The target was MM_0082, a UPF0237 protein from Methanosarcina mazei. Its binding site lay mostly on β-strands, bordered by loops and a stretch of helix.

Target sequence: MTSSRFIITVIGSDRVGIVARITTVMASYNVNIVDISQTIMQGIFTMIMLAEAPKENFDLAAFQQAMDAEGKSLGVEVKVQHEDAFRFMHRI

The starting design was a 90-residue minibinder that met this site mainly through its first two helices.

Starting sequence: SDEVKVETLLKILEKIADFLVKLARYKPKEEEDKVVESYTAEFKDMIEQVAEFLRKVTGGDEELARELKAGGKRIRKELKRRLREVFAAQ

Here is the predicted structure of the unmutated complex.
Amino acid sequence: MTSSRFIITVIGSDRVGIVARITTVMASYNVNIVDISQTIMQGIFTMIMLAEAPKENFDLAAFQQAMDAEGKSLGVEVKVQHEDAFRFMHRI
Amino acid sequence: SDEVKVETLLKILEKIADFLVKLARYKPKEEEDKVVESYTAEFKDMIEQVAEFLRKVTGGDEELARELKAGGKRIRKELKRRLREVFAAQ
């Protein structure tokens, strides 16, 4: 059994609460942050994370939808991508 | 056009590339091809994510989006080389 890891990117205009609201959704799905980088450049907020999901009973589609919905509510772009792109290497 | 410049977004893409290079340093040598291919493909998606942000803040300016994607493609080529260099040093 192996846990799944994801690379999560957030970009948008900087505003109060982006980190708190995004990480709250992650916590509600028991997604752990393994590594994180965030920066603000000229009012643009950017955050990229390596995240790890539970080994069992993890609904990736539901998590992706919840993260996307929270991003839309915040006015930021949120993308959740599987770190192991072997399943995605044939996307061209 | 207002506050958002393509140059700033390209620097953001460079920061994202830097993060991926950092992650690759923790991967074993035997995973080199898998890591290089996956991180490079995922970076392509991150270019599209940043381009979507640019479209939103510029009201759909496709010329700026094209400029961003061109710069992003250059950064992606450099990322691929940087990832190979990480594994060559092991």

All structures and changes in binding were computed, not measured. Each design was made from the parent, meaning the best binder so far, and compared with it.

## Design 1: position 26

Lysine went in place of Tyr26, a helix 1 residue with no steady target contact. The substitution made predicted binding stronger, and this design became the parent. Lys26 formed a salt bridge with the target's Asp35, so the gain probably came from bringing a positive charge to this acidic spot.

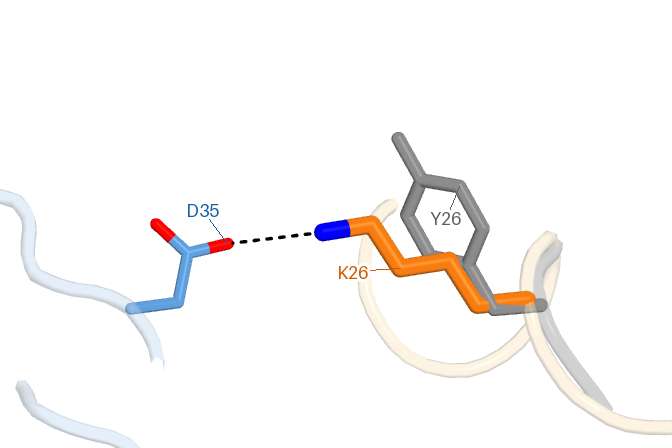
Lysine (orange) in place of Tyr26 (gray), with the target's Asp35 (blue). Dashes in these pictures mark polar contacts in a single prediction; the text follows the consensus of the predictions, so the two can differ.

## Design 2: position 38

Here glutamate in place of Ser38 was examined. On helix 2, the serine had rested against the target's Asp84 and hydrogen-bonded to the backbone of Ala85 and Phe86. Predicted binding was greatly diminished, and the parent stayed. The complex could not be modeled with confidence, so no contacts explained the loss. A larger, negative side chain may have fitted poorly beside Asp84 in this parent.

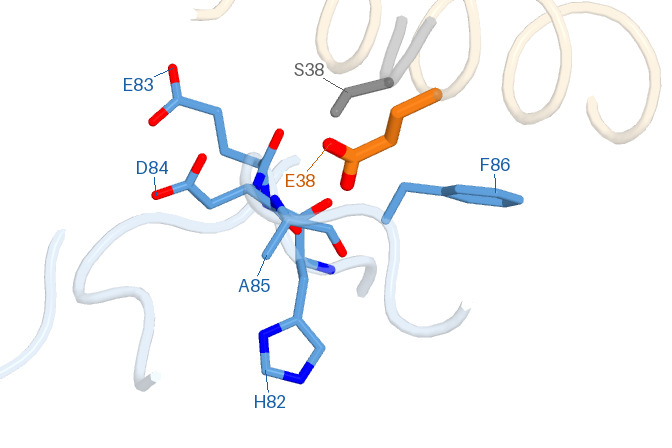
Glutamate in place of Ser38, with target residues His82 through Phe86.

## Design 3: position 46

Threonine went in place of Met46, which had reached from helix 2 to the target's Ile7 and Thr9. This was expected to weaken binding and was dropped. Thr46 hydrogen-bonded to the target's Lys79 instead, and the binder's Glu42 lost hold of the target's Gln81. A short polar side chain apparently could not replace methionine's nonpolar packing.

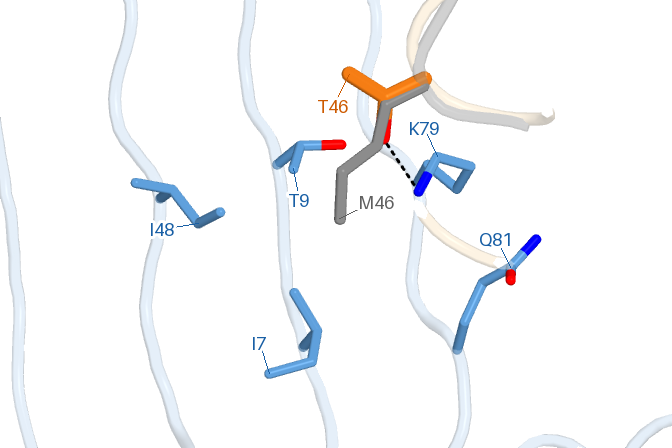
Threonine in place of Met46, with the target's Ile7, Thr9, Lys79 and Gln81.

## Design 4: position 49

Asparagine went in place of Gln49 on helix 2. Glutamine had hydrogen-bonded to the target's Thr9 side chain and the backbone of Thr9 and Glu77, while lying against both residues, Ile11 and Lys79. With this substitution, predicted affinity slipped, and the parent stood. Asn49 kept only a hydrogen bond to Thr9 and contact with Lys79. One methylene shorter yet still polar, it probably covered too little of the strands.

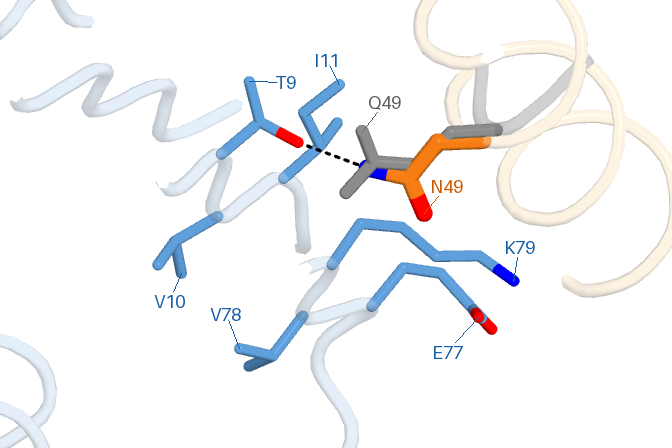
Asparagine in place of Gln49, with the target's Thr9, Ile11, Glu77 and Lys79.

## Design 5: positions 12, 34 and 52

This design put phenylalanine in place of Ile12 on helix 1, with alanine in place of Lys34 and asparagine in place of Glu52 on helix 2. Ile12 had touched the target's Ile44 and Thr46, Lys34 had touched its Asp84, and Glu52 had sat near its like-charged Glu77. Modeling suggested that the binder gained affinity, and all three substitutions were carried forward.

Phe12 lay against the target's Ile11, Met41, Thr46 and Met47, Ala34 grazed its Phe86, and Asn52 made no lasting contact. The binder's Lys26 lost its salt bridge. Broader packing or relief of charge repulsion could have helped, but no substitution could be credited alone.

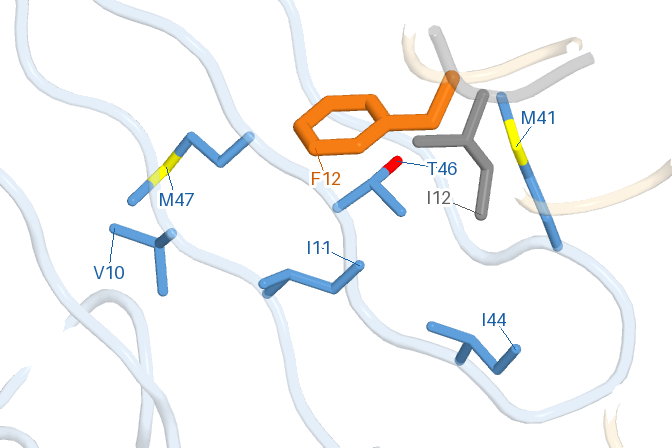
Phenylalanine in place of Ile12, with the target's Ile11, Met41, Ile44, Thr46 and Met47.

## Design 6: position 5

Asparagine went in place of Lys5, a loop residue without a stable target contact. It made predicted binding essentially no different and was not kept. Asn5 only brushed the target's Gln42, suggesting a peripheral position.

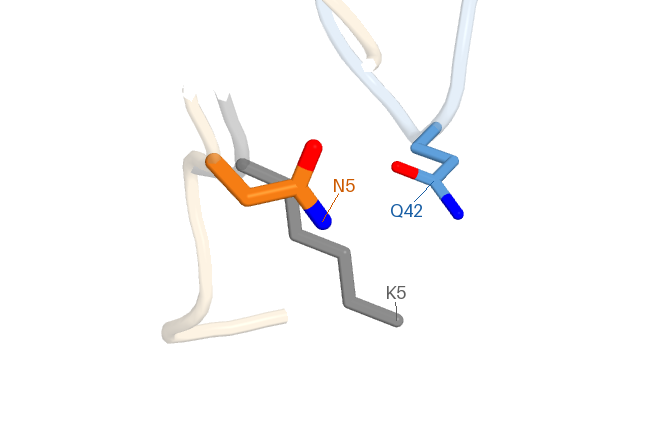
Asparagine in place of Lys5, with the target's Gln42.

## Design 7: position 49

Here leucine in place of Gln49 was examined. In this parent, glutamine had hydrogen-bonded to the target's Thr9 and Glu77 and leaned on Lys79. Modeled binding was enhanced, and this design became the parent. Leu49 gave up the hydrogen bonds but nestled among the target's Thr9, Ile11, Glu77 and Lys79. Even polar and charged residues offer hydrocarbon surface, and covering it probably paid better than burying an amide, which must shed water to form its bonds.

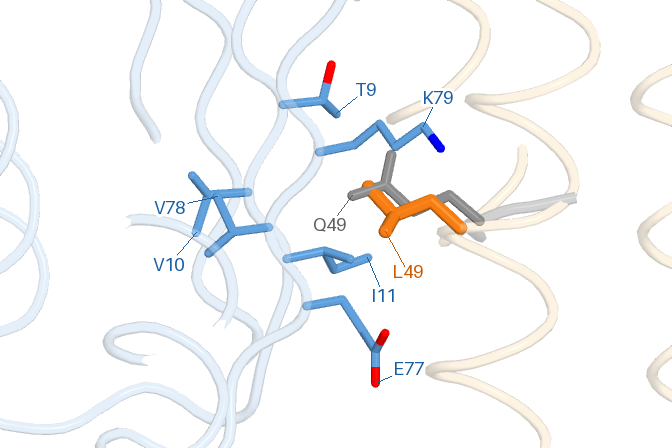
Leucine in place of Gln49, with the target's Thr9, Ile11, Glu77 and Lys79.

## Design 8: position 20

Tyrosine went in place of Leu20, which had scarcely reached the target's Ile7 from helix 1. This was expected to leave binding about as it was, so the parent remained. Tyr20 pressed against Ile7 and hydrogen-bonded to the target's Gln81. Contacts lost at the binder's Val4, Thr8 and Lys15 may have offset these additions.

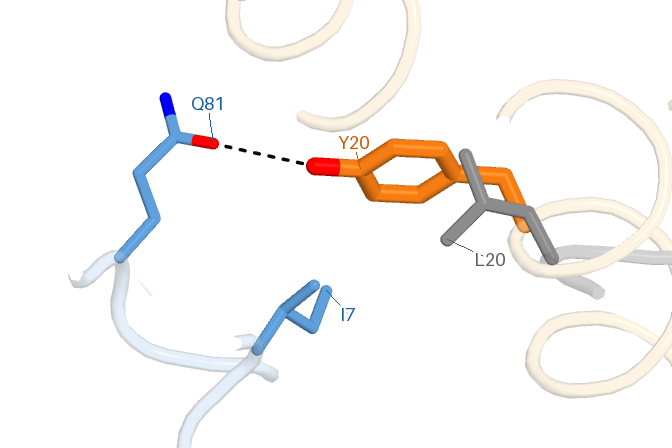
Tyrosine in place of Leu20, with the target's Ile7 and Gln81.

## Design 9: position 56

Arginine went in place of Lys56, a helix 2 residue salt-bridged to the target's Glu77. Where this substitution was made, computed affinity was preserved, and the parent kept lysine. Arg56 held the same bridge and added a hydrogen bond to the backbone of the target's Gly75. Either positive side chain seemed to serve.

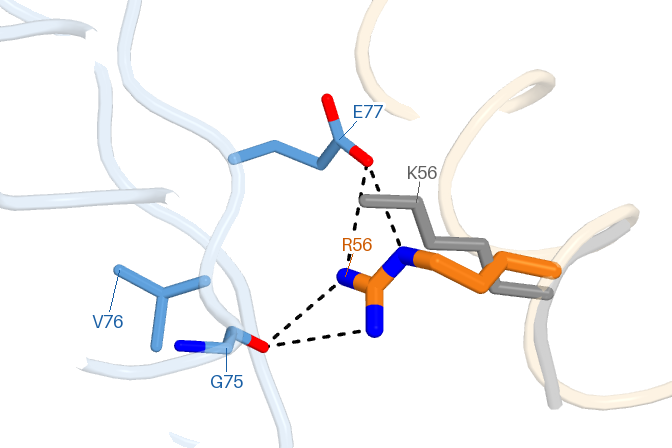
Arginine in place of Lys56, with the target's Gly75, Val76 and Glu77.

## Design 10: position 42

Isoleucine went in place of Glu42 on helix 2, which had touched the target's Gln81 and Glu83 and made a backbone hydrogen bond with Gln81. Modeling suggested that the binder retained its affinity, and the parent was unchanged. Ile42 still touched both residues and also reached the target's Ile7, so the negative charge appeared dispensable.

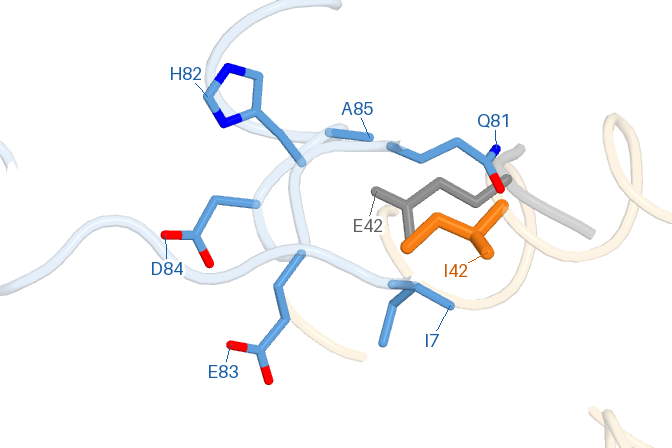
Isoleucine in place of Glu42, with the target's Ile7, Gln81 and Glu83.

## Design 11: positions 34, 41 and 46

Helix 2 received lysine in place of Ala34, glycine in place of Ala41 and isoleucine in place of Met46. Neither alanine had a steady target contact, whereas methionine had touched the target's Ile7 and Gln81. Together the substitutions made predicted binding slightly weaker, and none was kept. Lys34 met the target's Phe86, Ile46 met its Thr9, and Gly41 stayed out of contact. Glycine may have loosened the helix, but this design could not separate the effects.

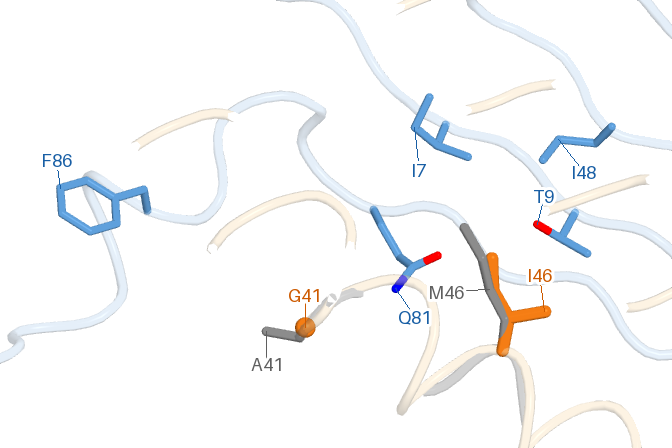
Isoleucine in place of Met46 and glycine in place of Ala41, with the target's Ile7, Thr9, Gln81 and Phe86.

## Design 12: position 46

Here isoleucine in place of Met46, the neighbor of the target's Ile7 and Gln81, was examined alone. Predicted binding was largely unaffected, and methionine stayed. Ile46 only skimmed the target's Thr9 and Gln81, yet was tolerated where threonine had not been, suggesting that nonpolar character mattered. The slight loss in design 11 therefore probably involved Lys34, Gly41 or the combination.

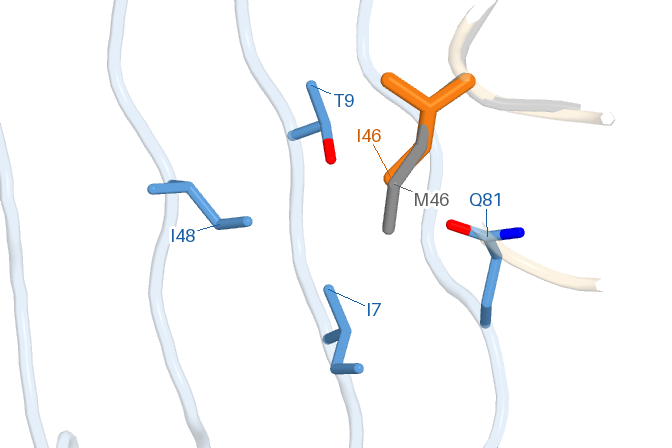
Isoleucine in place of Met46, with the target's Ile7, Thr9, Ile48 and Gln81.

## Design 13: position 49

Tryptophan went in place of Leu49, which had covered the target's Thr9, Ile11, Glu77 and Lys79. This was expected to leave binding much the same and was not adopted. Trp49 extended that coverage to the target's Val10 and Val78, while the binder's Phe12 lost some packing. Leucine apparently supplied enough nonpolar surface already.

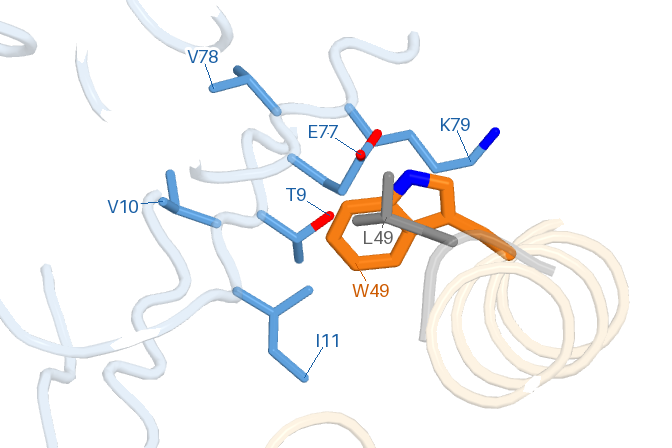
Tryptophan in place of Leu49, with target residues Thr9 through Ile11 and Glu77 through Lys79.

## Design 14: positions 12, 38 and 39

This design put isoleucine in place of Phe12, glutamate in place of Ser38 and phenylalanine in place of Tyr39 on helix 2. Phe12 had touched the target's Thr9, Ile11, Thr46 and Met47, Ser38 had engaged its Asp84 and Ala85, and Tyr39 had hydrogen-bonded to its Glu83. With these substitutions, predicted affinity was preserved, and the parent stood.

Ile12 met the target's Ile11, Ile44 and Thr46, and Phe39 lay against its Glu83 without the hydrogen bond. Glu38 touched the target's Asp84 and Phe86 and formed a salt bridge and backbone hydrogen bond with its Arg87. That pairing may explain why glutamate was tolerated here, unlike in design 2, though which other change allowed it was unclear.

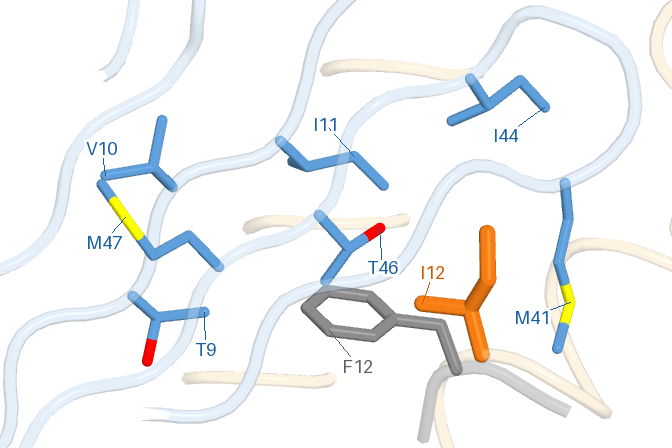
Isoleucine in place of Phe12, with the target's Thr9, Ile11, Ile44, Thr46 and Met47.

## Design 15: position 9

Valine went in place of Leu9, a helix 1 residue in faint contact with the target's Ile11 and Ile44. Modeling suggested that affinity held steady, and the parent kept leucine. Val9 merely grazed Ile11, so there was probably little packing to lose.

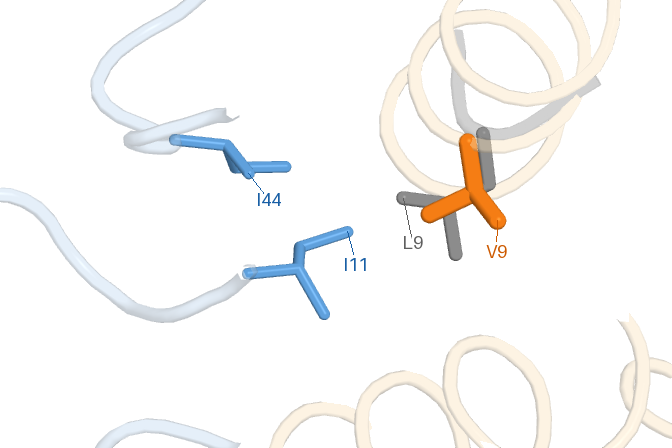
Valine in place of Leu9, with the target's Ile11 and Ile44.

## Design 16: positions 12, 37 and 42

Isoleucine went in place of both Phe12 and Glu42, and lysine in place of Glu37 on helix 2. Phe12 had touched the target's Thr9, Ile11, Thr46 and Met47, Glu42 its Gln81 and Glu83, and Glu37 its Phe86. The substitutions made no real difference to predicted binding and were not kept.

Ile12 met the target's Ile44 and Thr46, Ile42 added contact with its Ile7, and Lys37 stayed against its Phe86 despite the reversed charge. Together with design 14, this suggested that an aromatic ring at binder position 12 was not essential.

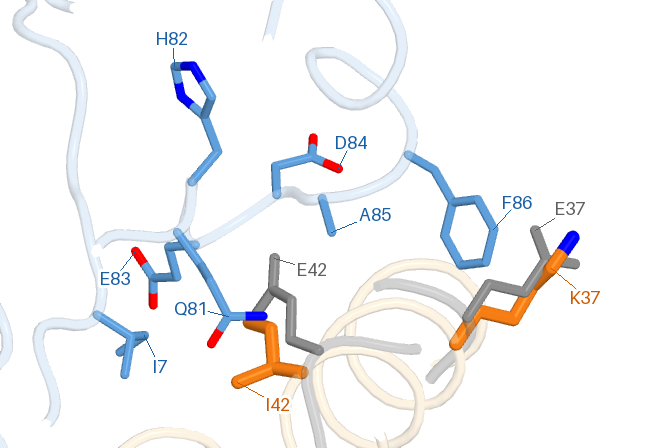
Isoleucine in place of Glu42 and lysine in place of Glu37, with the target's Ile7, Gln81, Glu83 and Phe86.

## What the predictions favored

Design 7 was the best overall, with a confidently modeled interface and far better predicted binding than the start. It carried Phe12, Lys26, Ala34, Leu49 and Asn52.

Final sequence: SDEVKVETLLKFLEKIADFLVKLARKKPKEEEDAVVESYTAEFKDMIELVANFLRKVTGGDEELARELKAGGKRIRKELKRRLREVFAAQ

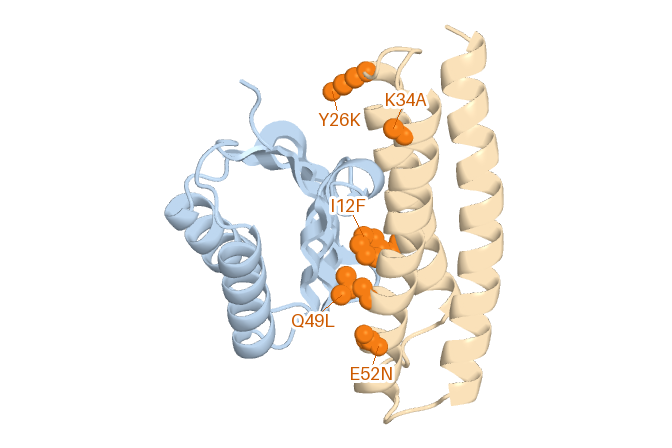
The final complex, with the target pale blue, the binder pale orange and side chains that differ from the start as orange spheres.

The predictions favored nonpolar cover over the target's strands: leucine or tryptophan at binder position 49, methionine or isoleucine at 46, and phenylalanine at 12, where isoleucine also served alongside other substitutions. The binder's Ile16, Phe19, Leu23, Val50 and Phe53 completed this face but were never varied.

Around that face, the models placed positive side chains near the target's acids, with binder Lys22 at Asp35, Lys27 at Glu83, and lysine or arginine at position 56 beside Glu77. Lysine was also favored over tyrosine at 26, although its salt bridge did not persist. The predictions argued against short polar side chains at 46 and 49, and against glutamate at 38 except in a setting where it paired with the target's Arg87.